Interviewer: The binder covers a patch of strands, with neighboring loops and helices, on a bacterial plasmid stabilization protein.

The target sequence is: MEIFQTADFTKQLRKFPKDSLRLYMVQEKRFRENLRDPRLHMKKLQGLDGVYSFRVTRLYRVLFYFQSSDAVVFFAIGHRKDVYR

The starting minibinder, 71 residues long, is: MNFFDFSPEVQREIRRLLREIQRAADSGDIEKARRAKRKLREVLKKNGAGFVAILPFIPLSLFRILLRVAQ

Predicted structure:
């Protein structure tokens, strides 16, 4: 699985708390190895067809969409309160 | 497909609906925002697309409004 990151995503990632960034790196590796890994807690977002999320911490999610069957685009990081209202 | 693949008329309609969603959300009129989002989804579907086609071309603040306005 190829992972592409938008410029906005990388900006958000740089502002991410350092402990959360470490957990992001663990989850990115899990995603790259098997996007069906249950530890990702992947969800399809209601209301925005084609957008998915995976968990980084209890509070933070990465939002992504499929560019192709073998490629995804990470475009946002958000607090679950802002993602799942 | 991306936003620039749409005809100029469709691009104008998408922009109009995005502005309507933003204004309705800013005024707290959630039902109006929801109706405008449904119209936006319909315009995208009619042109062979979904929300993914416009995500790279809208500001994150507007994207967050689209998330908050369910359905």
């Amino acid at each position: 699985m190829e992972i592409f990151q938008t410029a906005d995503f990388t900006k958000q990632l740089r502002k991410f708390p350092k402990d959360s960034l470490r957990l992001y790196m663990v989850q990115e590796k899990r995603f790259r190895e098997n996007l069906r890994d249950p530890r990702l807690h992947m969800k399809k977002l209601q209301g925005l067809d084609g957008v998915y999320s995976f968990r980084v911490t209890r509070l933070y999610r990465v939002l992504f969409y499929f560019q192709s069957s073998d490629a995804v685009v990470f475009f946002a990081i958000g607090h679950r309160k802002d993602v799942y209202r | 497909m991306n936003f620039f693949d749409f005809s100029p008329e469709v691009q104008r309609e998408i922009r109009r609906l995005l502005r309507e969603i933003q204004r309705a959300a800013d005024s707290g009129d959630i039902e109006k925002a929801r109706r405008a989002k449904r119209k936006l989804r319909e315009v995208l579907k009619k042109n062979g697309a979904g929300f993914v086609a416009i995500l790279p071309f809208i500001p994150l603040s507007l994207f967050r409004i689209l998330l908050r306005v369910a359905q």

How do they meet?

Designer: All structures and binding changes here come from computation, with nothing measured experimentally. The binder's third and fourth helices cover the target's strand residues Leu63, Tyr65 and Phe75 and its loop residue Leu48. Polar groups border this hydrophobic patch.

Interviewer: In the binder's third helix, Phe51 rests against target Leu48. What does Phe51Trp do?

Designer: Predicted binding is improved, and this becomes the parent sequence, the base for further mutations. Tryptophan keeps target Leu48 and also reaches Asp49, so its larger ring probably covers that loop more fully.

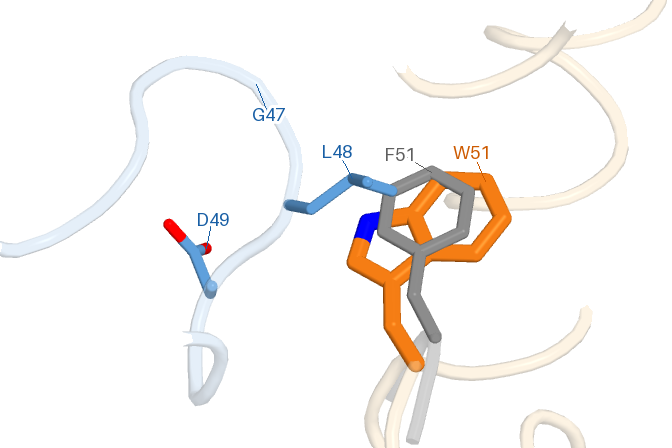
Phe51Trp, with the old side chain gray, the new one orange, and target Gly47, Leu48 and Asp49 blue. Dashes in these pictures mark polar contacts in a single prediction; the text counts only contacts that most of the models share.

Interviewer: What about Val52Phe with Leu67Phe? Val52 meets target Gly50 and Tyr65, while Leu67, in the fourth helix, meets target Leu45, Leu48 and Asp82.

Designer: The calculation strongly disfavors the pair. No reliable bound arrangement emerges, so there are no new contacts to read. Either ring might crowd the interface.

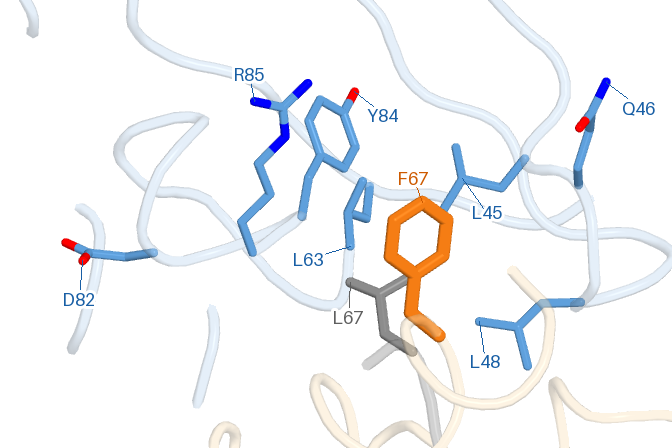
Leu67Phe, with target residues including Leu45, Leu48 and Asp82.

Interviewer: Binder Leu55 lies against target Tyr65 and Phe75, and binder Arg68 has no consistent partner. How do Leu55Pro and Arg68Asp fare together?

Designer: Predicted binding is greatly reduced, and the binder cannot be placed with confidence. Proline may remove useful hydrophobic contact and distort the third helix, though the charge reversal could also contribute.

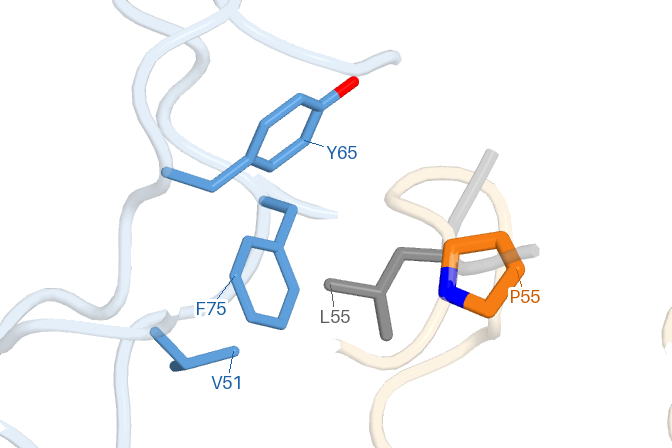
Leu55Pro beside target Val51, Tyr65 and Phe75.

Interviewer: Take Pro56Phe with Phe63Met. Pro56 grazes target Tyr65, and Phe63, in the fourth helix, contacts target Leu48, Leu63 and Phe75.

Designer: This variant is predicted to bind more weakly. The new ring still only grazes Tyr65, and methionine retains just Phe75. Binder Arg64 also loses a hydrogen bond to the target's Ile77 backbone, and binder Leu67 leaves target Asp82. A looser fourth helix may be responsible.

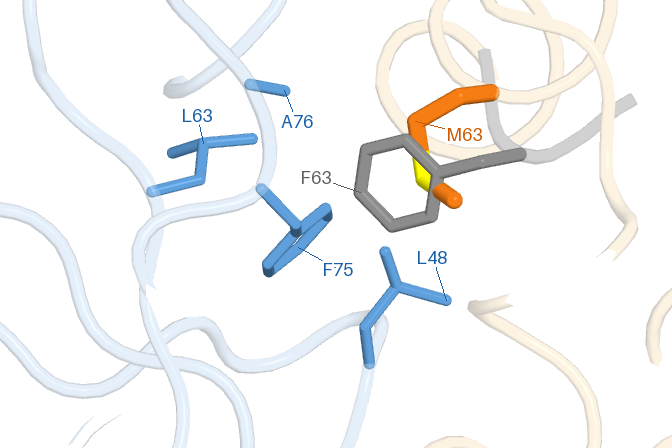
Phe63Met near target Leu48, Leu63, Phe75 and Ala76.

Interviewer: And Pro56Tyr, at that same spot by target Tyr65, with Val69Leu, at a loop position lacking steady contact?

Designer: The pair is disfavored. Tyrosine merely brushes target Thr6, and leucine finds no partner. Neither aromatic tried at position 56 gains substantial contact, which suggests bulk offers little there, though neither is tested alone.

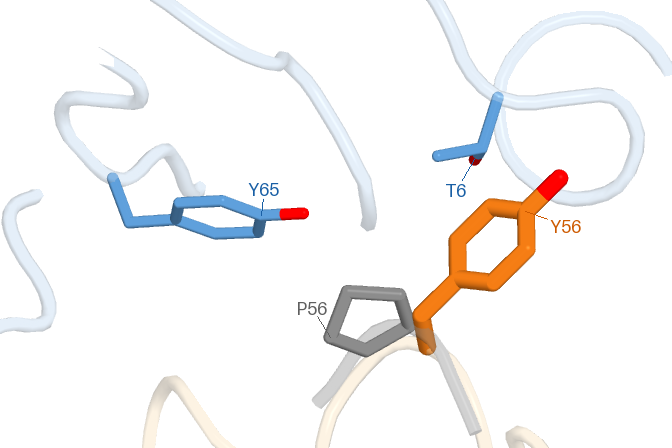
Pro56Tyr with target Thr6 and Tyr65.

Interviewer: What happens with Val52Pro and Phe63Val? The old valine touches target Gly50 and Tyr65, and the phenylalanine touches target Leu48, Leu63 and Phe75.

Designer: The calculation favors this variant, and both mutations enter the parent sequence. Pro52 keeps Tyr65, while Val63 only skims Phe75. Binder Pro56 now settles against target Tyr65 as binder Leu55 leaves it. These contacts do not explain the gain, but proline might help shape the third helix for this surface.

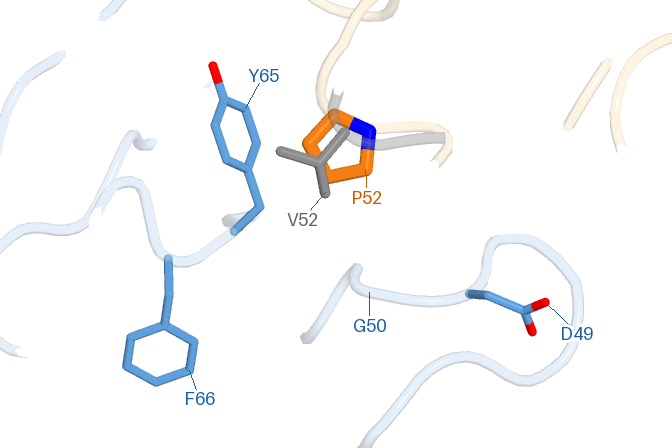
Val52Pro near target Asp49, Gly50, Tyr65 and Phe66.

Interviewer: Consider Pro52Met with Gln71Trp. The proline sits on target Tyr65, and the terminal glutamine lightly touches target Gln46 and Arg85.

Designer: Predicted binding is reduced. Methionine still meets Tyr65, while tryptophan just brushes target Tyr84. Losing proline's rigidity is a possible cause, although the two mutations cannot be separated here.

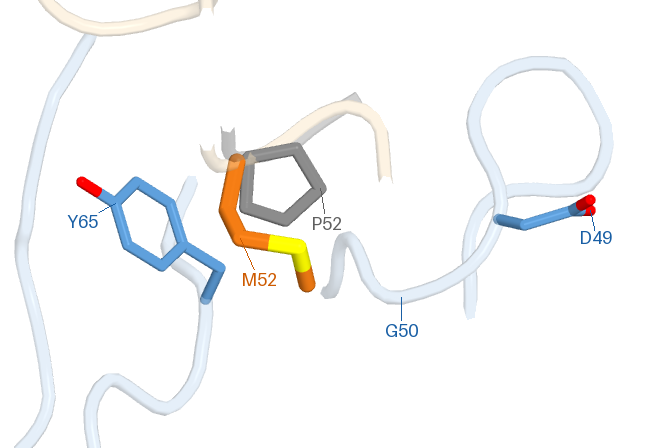
Pro52Met beside target Asp49, Gly50 and Tyr65.

Interviewer: Lys45, in the binder's second helix, makes no lasting target contact. What does Lys45Arg do?

Designer: It leaves predicted binding essentially unchanged and is not kept. Arginine preserves the charge and likewise finds no partner, which probably explains it.

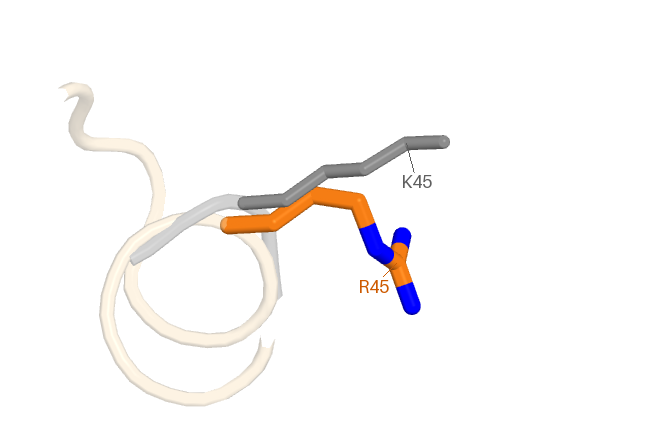
Lys45Arg, with no target residue near enough to draw.

Interviewer: What about Pro52Ile alone, at the contact with target Tyr65?

Designer: Weaker binding is predicted, even though isoleucine also lies against Tyr65. This isolates a preference for proline over isoleucine, plausibly reflecting its compact ring or constrained backbone.

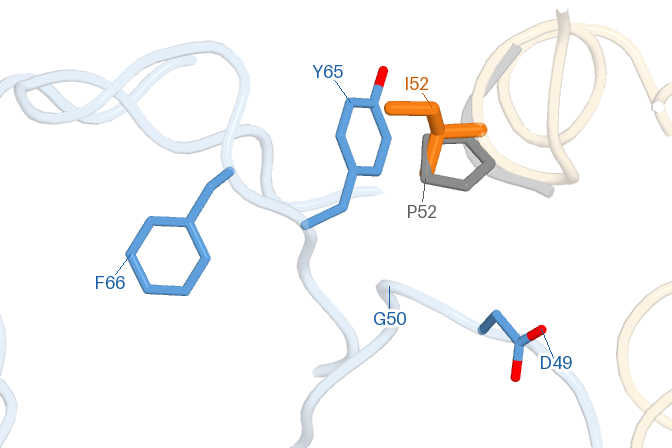
Pro52Ile near target Asp49, Gly50, Tyr65 and Phe66.

Interviewer: In the fourth helix, binder Leu60 contacts target Asp8, Gln12 and Ala76. How does Leu60His compare?

Designer: The prediction is about level, so leucine stays. Histidine keeps Gln12 and hydrogen-bonds to the target's Ile77 backbone, perhaps offsetting the lost contacts with Asp8 and Ala76.

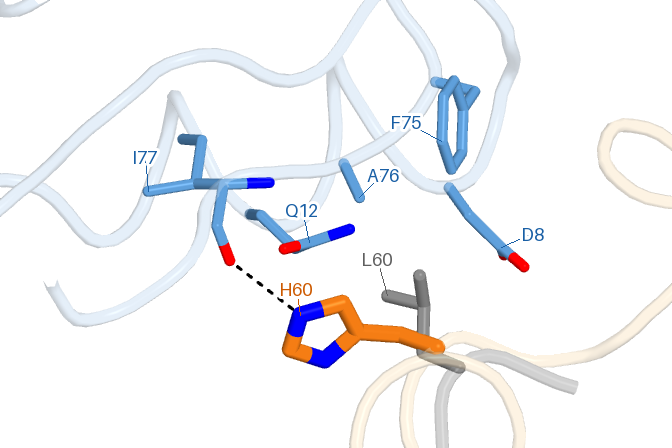
Leu60His among target Asp8, Gln12, Phe75, Ala76 and Ile77.

Interviewer: Binder Arg41, in the second helix, forms a salt bridge with target Asp49. What follows from Arg41His?

Designer: Predicted binding hardly moves, and the parent sequence stands. Histidine scarcely reaches Asp49, suggesting that the bridge contributes little, as is common when water competes for the charges.

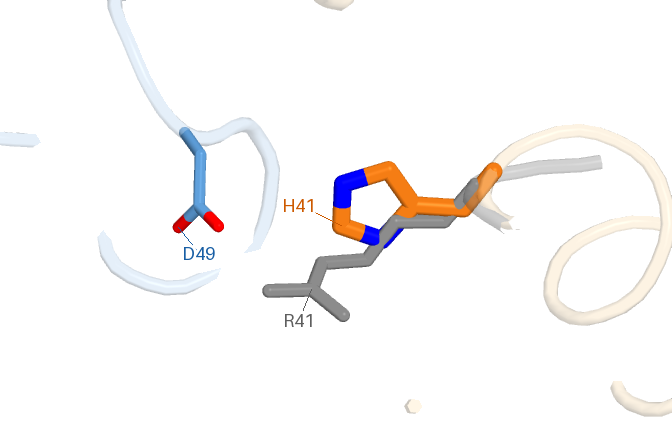
Arg41His opposite target Asp49.

Interviewer: And Gln71Ile, where glutamine grazes target Gln46 and Arg85?

Designer: The calculation shows no clear preference, so glutamine remains. Isoleucine has no stable contact, while binder Arg64 gains a salt bridge to target Asp82. Both changes may be worth little.

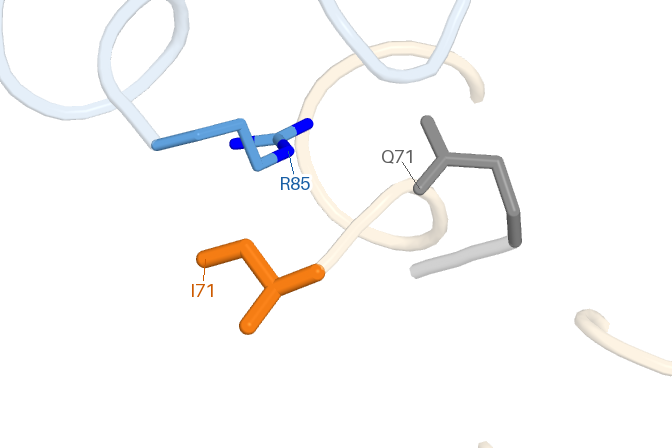
Gln71Ile near target Arg85, with the old binder overlaid on the new pose.

Interviewer: How about Arg68Lys with Ala70Glu? Arg68 brushes target Asp82, and Ala70, in the binder's tail, has no regular partner.

Designer: Binding is predicted to stay much the same, and neither is carried forward. Lysine lightly touches target Asp82 and Arg85, and glutamate meets target Gly47. These contacts may be too exposed to matter.

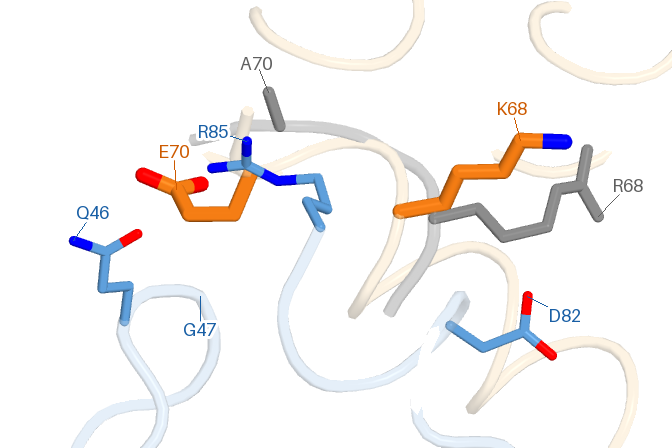
Ala70Glu and Arg68Lys with target Gln46, Gly47, Asp82 and Arg85.

Interviewer: Back at the leucine touching target Asp8, Gln12 and Ala76, what does Leu60Gln do?

Designer: Predicted binding is effectively unchanged, so leucine is retained. Glutamine contacts target Ala76 and hydrogen-bonds to target Gln12 and the Ile77 backbone, while binder Arg64 forms a salt bridge with target Asp82. The new polar bonds may only repay the cost of shedding water.

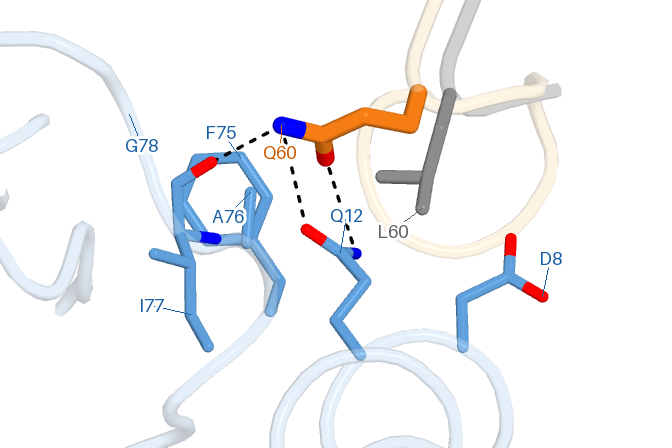
Leu60Gln, with target residues including Gln12, Ala76 and Ile77.

Interviewer: What about Arg64Phe with Gln71Asn? Arg64, in the fourth helix, skims target Gln12, and Gln71 skims target Gln46 and Arg85.

Designer: This variant is predicted to bind far more tightly and becomes the parent sequence. Phenylalanine lies against target Leu63, Gly78 and Asp82, and asparagine hydrogen-bonds to the target's Gln46 backbone. The ring probably buries surface that arginine leaves open, while asparagine may secure the tail.

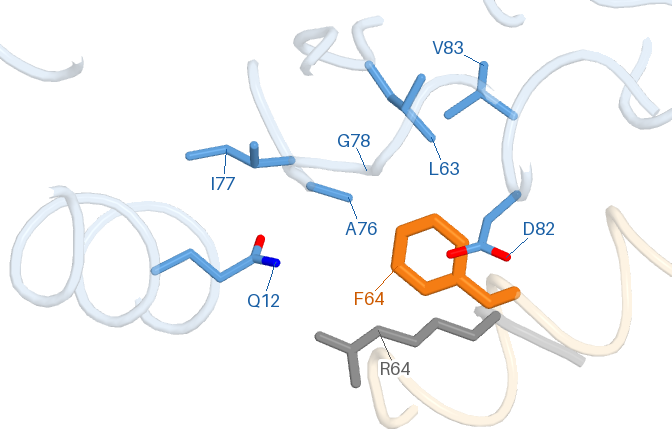
Arg64Phe, with target residues including Leu63, Gly78 and Asp82.

Interviewer: With that ring against target Leu63, Gly78 and Asp82, what does Phe64Gly do?

Designer: It is disfavored by the calculation. Glycine makes no steady contact, although binder Arg68 picks up target Asp82. This supports a contribution from the ring, but glycine can also destabilize a helix, and the share due to binder Asn71 remains unknown.

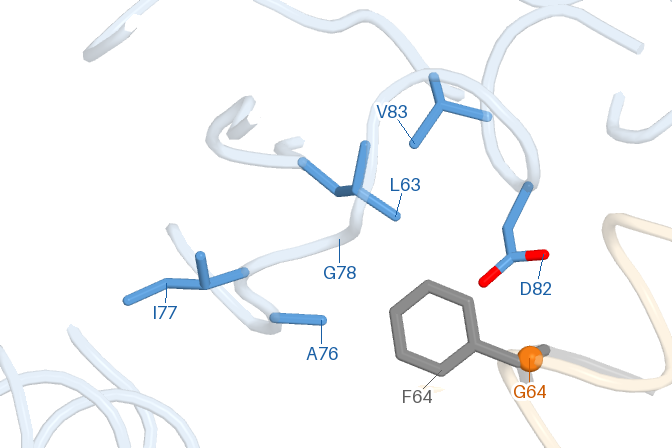
Phe64Gly, with target residues including Leu63, Gly78 and Asp82.

Interviewer: Which design comes out best overall?

Designer: The one carrying Phe51Trp, Val52Pro, Phe63Val, Arg64Phe and Gln71Asn. Its predicted binding is greatly improved over the start, and its interface is modelled with confidence.

Its sequence is: MNFFDFSPEVQREIRRLLREIQRAADSGDIEKARRAKRKLREVLKKNGAGWPAILPFIPLSLVFILLRVAN

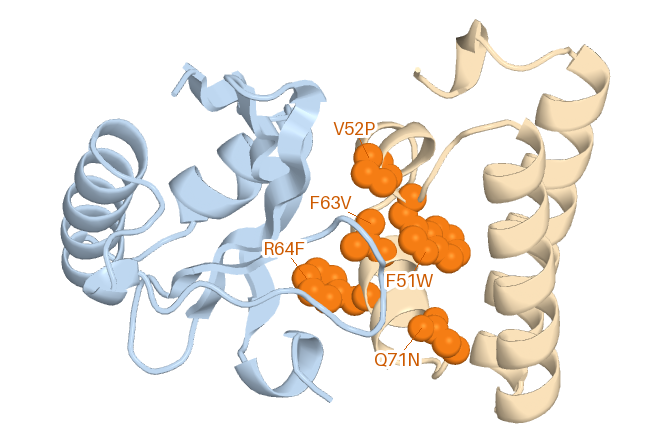
The final complex, with the target pale blue, the binder pale orange, and side chains that differ from the start as orange spheres.

Interviewer: What does this target want from a binder?

Designer: The predictions favor well-placed rings: tryptophan at binder position 51 over target Leu48 and Asp49, proline at 52 against target Tyr65, and phenylalanine at 64 against target Leu63, Gly78 and Asp82. Nonpolar side chains complete the modelled interface, with binder Leu55 and Val63 on target Phe75, binder Pro56 on target Tyr65, and binder Leu67 on target Leu48. Binder Lys37 and Asn71 hydrogen-bond to the target's backbone at Gly47 and Gln46, respectively.

Binder position 60 tolerates leucine, histidine or glutamine, and extra salt bridges bring no evident predicted gain. The calculations argue against isoleucine at 52 and glycine at 64. Phenylalanine or methionine at 52, proline at 55, aromatics at 56 and phenylalanine at 67 also look best avoided, though that evidence comes only from paired mutations.